Substitutions in a minibinder against a bacterial gamma-glutamylcyclotransferase

The target was a glutathione-specific gamma-glutamylcyclotransferase from Pseudomonadota, an enzyme that breaks down glutathione. Its site lay near the C-terminus, on two helices and the loop between them. All structures and binding outcomes here came from computer prediction, and none was measured.

Target sequence: MTWIFGYGSLIWDPSFAYRDARPACLHGWRRRFWQGSPDHRGIPTAPGRVVTLVEDEAAACWGIAFNVSGSDTNRIFDALDARESGGYVRMSVDIEFADDTCIRATTYLALPDNDNFLGPASTSQIAAQIRECAGRSGHNVDYVLRLASALRDFDVFDEEVHGLEACLKALSDGQ

Starting binder, 73 residues: SVAEDLSDLLEFLAKFLKKGRTEYIDSIPELLEIYYDLTIENIDKMTEEEVEKLMEQIAYVKELIEELKEAQQ

The binder's first two helices faced the target's loop around Phe157 and its helix around Ala166. Each trial substituted binder residues in the baseline, the best design up to that point.

As a result of changing Leu13 to Ser in the first helix, predicted affinity was lost. Leucine had rested against the target's Phe157, whereas the serine variant had no reliable pose. A small polar group was probably poor cover for that aromatic ring.

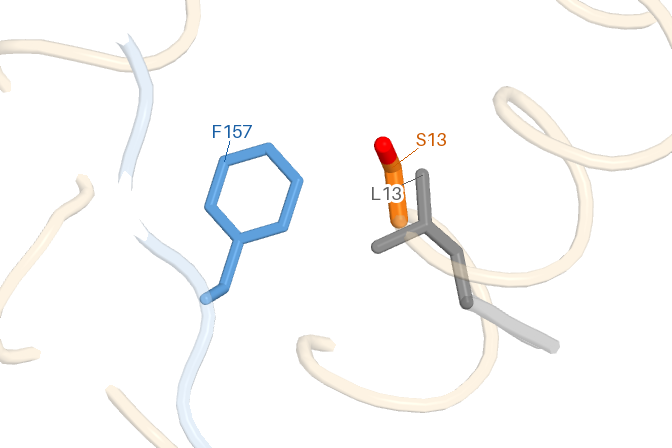
Leu13 to Ser beside the target's Phe157, with the old side chain in gray, the new in orange and target residues in blue. These views use one predicted model apiece and draw its polar contacts as dashes; the text goes by what most predictions agree on, which may be fewer bonds.

With Tyr35 to His in the second helix, predicted binding went up. Tyrosine had packed against the target's Ala166, which histidine only grazed. The binder's Leu9, Phe16 and Ile34 found new partners while other contacts disappeared, including a salt bridge from its Arg21 to the target's Asp155. The smaller ring may have let the helices settle differently. His35 was carried forward.

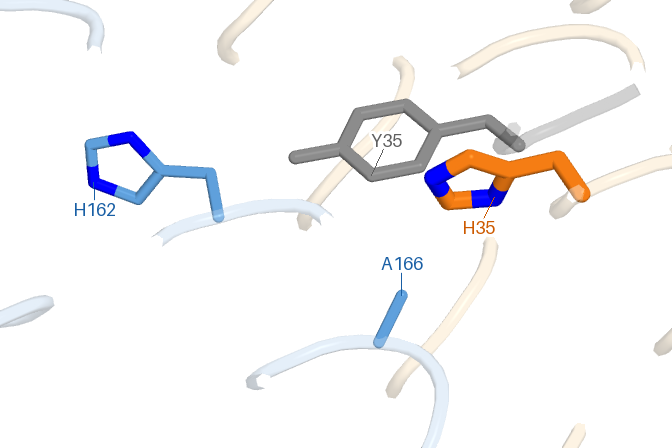
Tyr35 to His beside the target's His162 and Ala166.

Next came Arg21 to Lys, in the loop between those helices, and the binder was predicted to be about as tight as the baseline. Arginine had hydrogen-bonded to the backbone of the target's Asp155, and lysine formed a salt bridge with its side chain instead. Either long, positive residue seemed suitable, and Arg21 stayed.

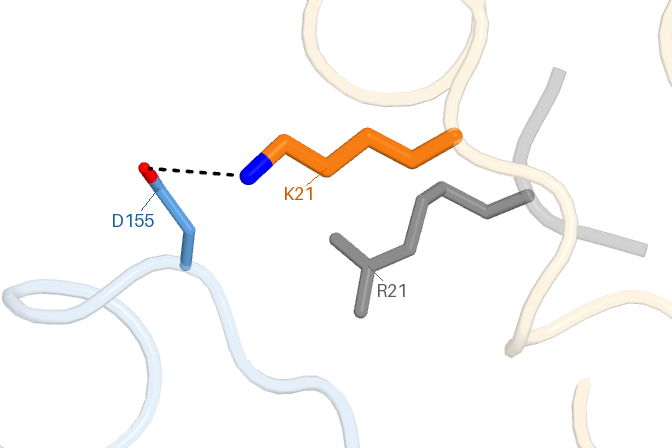
Arg21 to Lys beside the target's Asp155.

The Ser27 to His variant showed far poorer predicted binding. Serine, in the second helix, had sat against the target's Glu159, and with histidine the binder could not be placed with confidence. A rigid ring may have been hard to fit there.

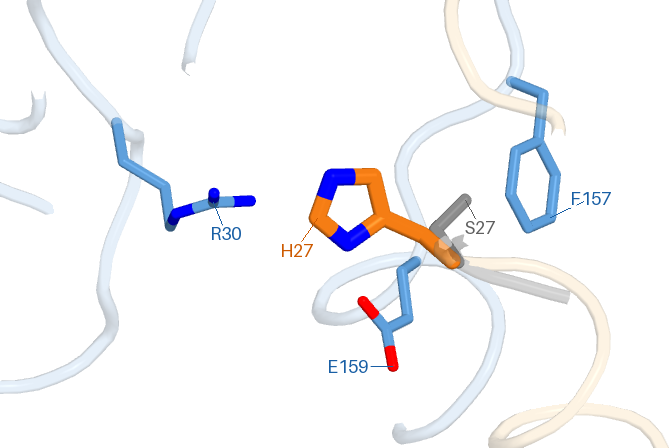
Ser27 to His beside the target's Arg30, Phe157 and Glu159.

The Lys18 to Glu variant was a far weaker predicted binder than the baseline. Neither residue, late in the first helix, touched the target steadily. The binder's Phe16 lost the target's Asp155 and Val156, while its Phe12 and Arg21 regained contacts. These shifts did not clearly explain the drop, though the charge reversal might have been unfavorable near an acidic surface.

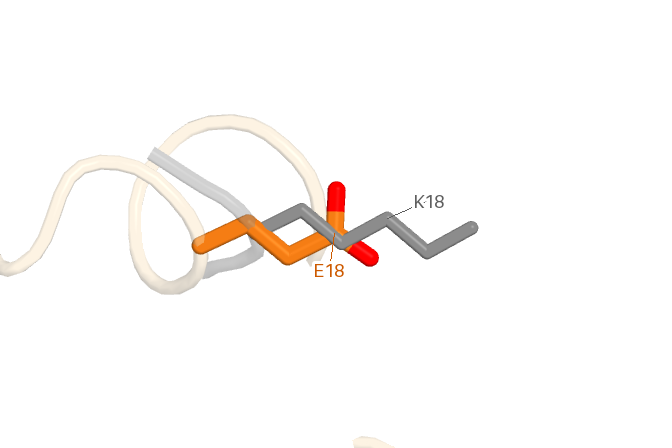
Lys18 to Glu, with no target residue close enough to draw.

With Ser1 to Ala, Leu6 to Trp and His35 to Asp swapped in together, the binder ended up far weaker in the prediction. The original residues had only brushed the target: Ser1 at Asp173, Leu6 at Ala166 and Ala170, and His35 at Ala166. No dependable pose remained. Bulk or charge beside those alanines could have been responsible, but no single substitution could be blamed.

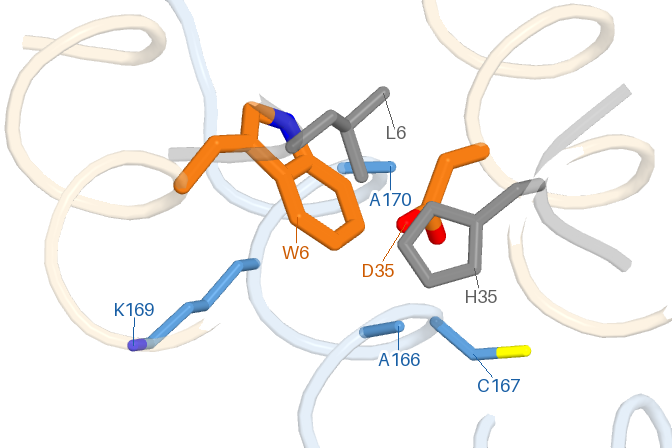
Leu6 to Trp and His35 to Asp beside the target's Ala166, Cys167, Lys169 and Ala170.

As a result of Ser27 to Asp, Glu30 to Arg and Leu31 to Val, all in the second helix, predicted affinity was gained. Asp27 formed a salt bridge with the target's Arg30, though it stayed near the like-charged Glu159. The binder's Glu30 had also faced Glu159, and arginine turned that repulsion into a salt bridge. It also hydrogen-bonded to the target's Thr123, while lying near its positive Arg32. Val31 kept leucine's contact with the target's Phe157 and added Glu159 and Gly163. Charge pairing and closer fit plausibly both helped, and all three substitutions were kept.

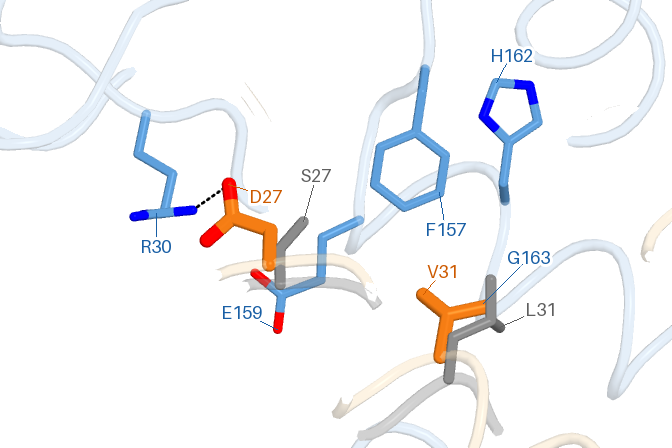
Leu31 to Val and Ser27 to Asp beside the target's Arg30, Phe157, Glu159, His162 and Gly163.

With Leu9 to Phe, predicted binding went down sharply. Leucine, in the first helix, had lain against the target's Glu165 and Ala166, and phenylalanine left no convincing pose. The ring was probably too bulky for that space.

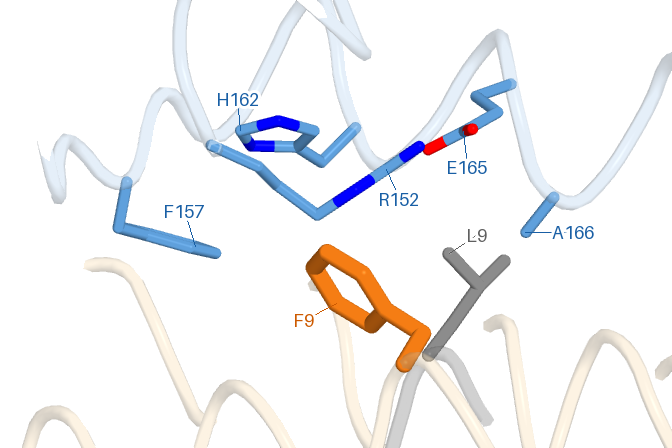
Leu9 to Phe beside the target's Arg152, Phe157, His162, Glu165 and Ala166.

Asp27 to Arg was evaluated next, and the predicted binder was looser than the baseline. Arginine gained a salt bridge with the target's Glu159 but replaced the one to the target's Arg30 with a repulsion. The binder's Ile34 also lost the target's Thr123. Since the binder's own Arg30 already paired with Glu159, a second positive charge may have added little.

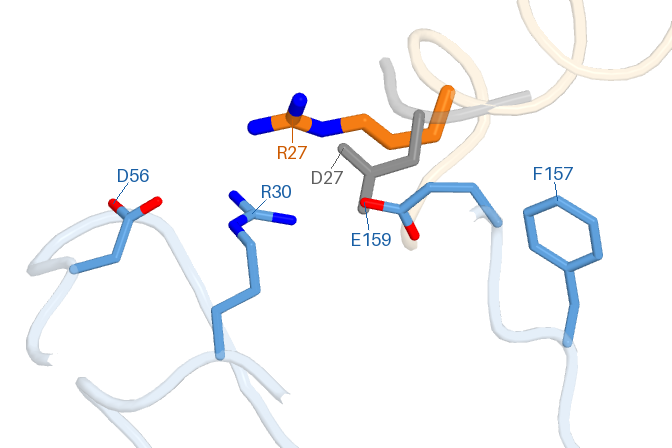
Asp27 to Arg beside the target's Arg30, Asp56, Phe157 and Glu159.

The Leu6 to Val variant showed much poorer predicted binding. Leucine had by then come to pack on the target's Ala166, while the valine variant had no trustworthy pose. Valine is shorter and favors helices less, so it may have lost reach or unsettled the first helix.

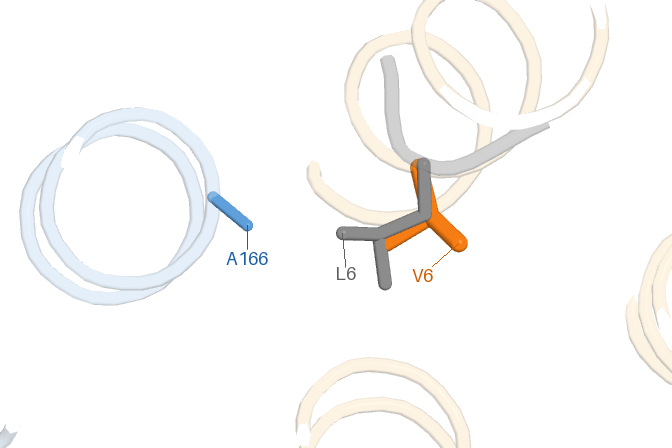
Leu6 to Val beside the target's Ala166.

The Leu38 to Val variant was a much weaker predicted binder than the baseline. From the second helix, leucine had covered the target's Ala166, Cys167 and Ala170. Valine reached only Ala170, apparently leaving part of this nonpolar patch bare.

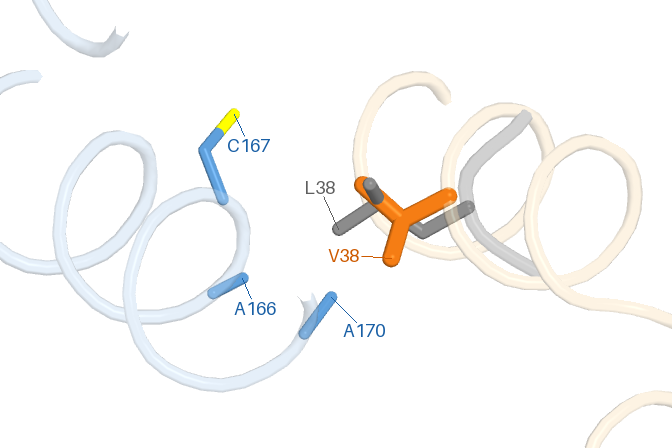
Leu38 to Val beside the target's Ala166, Cys167 and Ala170.

With Leu38 to Ile swapped in, the binder ended up far weaker in the prediction. Isoleucine touched the same target residues as leucine, but the binder's Leu6 lost the target's Ala166 and its Phe12 lost Phe157. Length alone therefore seemed insufficient. Valine and isoleucine both branch next to the backbone, a shape that may have suited this position poorly.

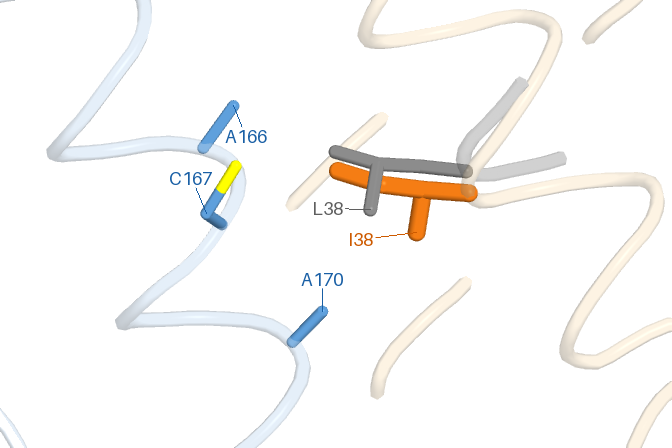
Leu38 to Ile beside the target's Ala166, Cys167 and Ala170.

As a result of Arg21 to Asn, much predicted affinity was lost. The hydrogen bond to the backbone of the target's Asp155 vanished, and asparagine found no steady partner. A new hydrogen bond from the binder's Glu23 to the target's Trp62 did not compensate. Given that lysine was tolerated, this position probably needed length, positive charge or both.

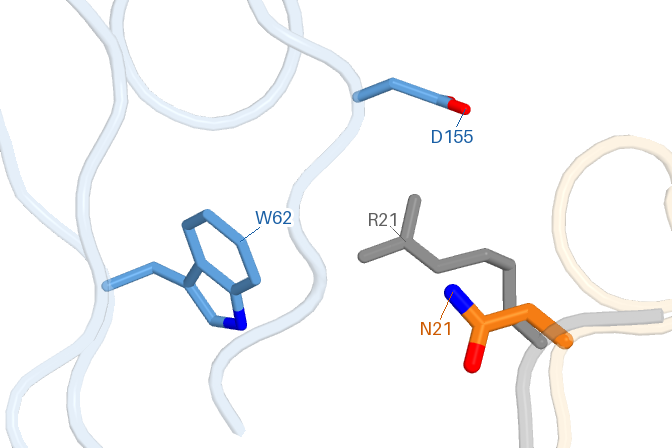
Arg21 to Asn beside the target's Trp62 and Asp155.

With Tyr24 to Phe, early in the second helix, predicted binding went up. Phenylalanine kept tyrosine's packing against the target's Trp62 and Phe157 but gave up its hydrogen bond to Trp62, and the binder's Phe12 slipped off Phe157. The contacts offered no clear reason for the gain, although partly burying a hydroxyl can cost more than its hydrogen bond repays. Phe24 joined the baseline.

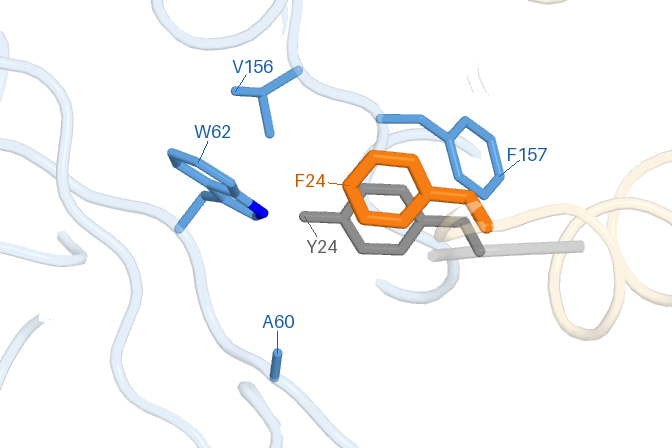
Tyr24 to Phe beside the target's Ala60, Trp62, Val156 and Phe157.

The next trial was Glu56 to Asn, and the binder was predicted to be about as tight as the baseline. Neither side chain, on the third helix, made steady contact with the target, which probably explained the indifference. Glu56 stayed.

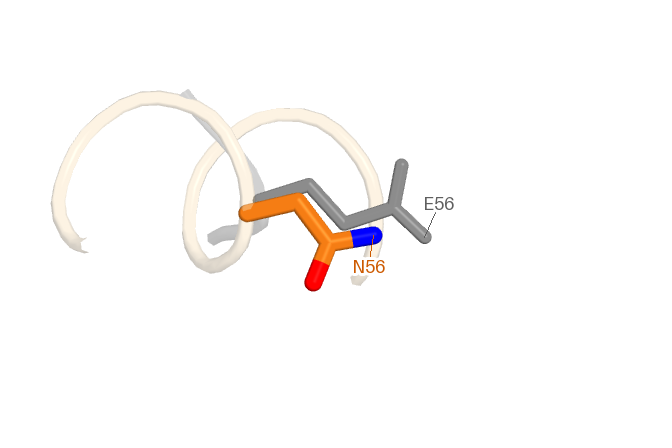
Glu56 to Asn, with no target residue close enough to draw.

The Ile28 to Val variant showed essentially unchanged predicted binding. Both residues packed against the target's Phe157 from the second helix, so the extra carbon seemed dispensable. Some polar contacts elsewhere lapsed, including the salt bridge from the binder's Asp27 to the target's Arg30. Ile28 was retained.

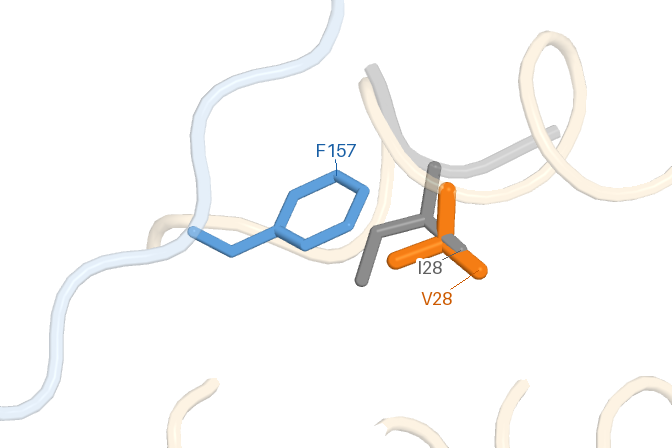
Ile28 to Val beside the target's Phe157.

The Phe16 to Ile variant was a stronger predicted binder than the baseline. From the first helix, phenylalanine had spread across the target's Asp155, Val156 and Phe157, while isoleucine touched only Phe157. The binder's Phe12, one turn away, now packed on the target's Phe157 and His162, suggesting that the smaller residue made room for its neighbor. Ile16 was carried forward.

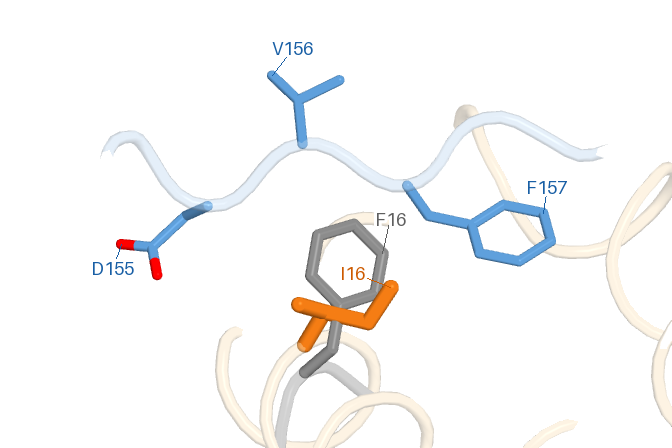
Phe16 to Ile beside the target's Asp155, Val156 and Phe157.

With Val31 to Leu swapped in, restoring the starting residue, the binder ended up far weaker in the prediction. Leucine kept the target's Phe157 but traded Glu159 and Gly163 for His162. The binder's Phe12 lost that histidine, and its Asp27 and Ile34 lost packing against the target's Glu159 and Gly163, respectively. In this background, the longer side chain probably held the second helix away from the target.

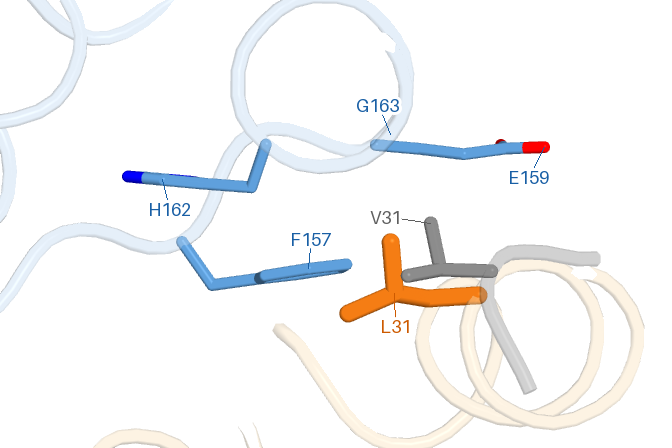
Val31 to Leu beside the target's Phe157, Glu159, His162 and Gly163.

The best design overall carried Ile16, Phe24, Asp27, Arg30, Val31 and His35. It had a confidently modelled interface and was predicted to bind far better than the start.

Final sequence: SVAEDLSDLLEFLAKILKKGRTEFIDDIPRVLEIHYDLTIENIDKMTEEEVEKLMEQIAYVKELIEELKEAQQ

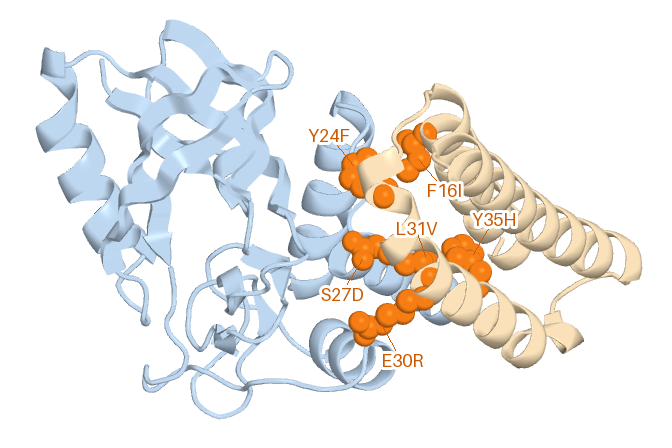
The final complex, with the target in pale blue, the binder in pale orange and side chains that differ from the start as orange spheres.

The predictions favored a closely fitted nonpolar cluster around the target's Phe157, made from the binder's Phe12, Leu13, Ile16, Phe24, Ile28 (or valine) and Val31. Along the target helix bearing Ala166, they favored leucine at binder positions 6, 9 and 38, and histidine over tyrosine at 35. At the edges, they favored arginine or lysine at 21 for the target's Asp155, and lysine over glutamate at 18. The binder's Asp27 and Arg30, introduced as a set with Val31, complemented the target's Arg30 and Glu159, respectively.

The predictions disfavored extra bulk at binder positions 9, 16 and 31, branching next to the backbone at 6 and 38, short polar residues at 13 and 21, and histidine or arginine at 27. Fit appeared to matter more than the number of contacts, since several favored substitutions touched less of the target than the residues they replaced.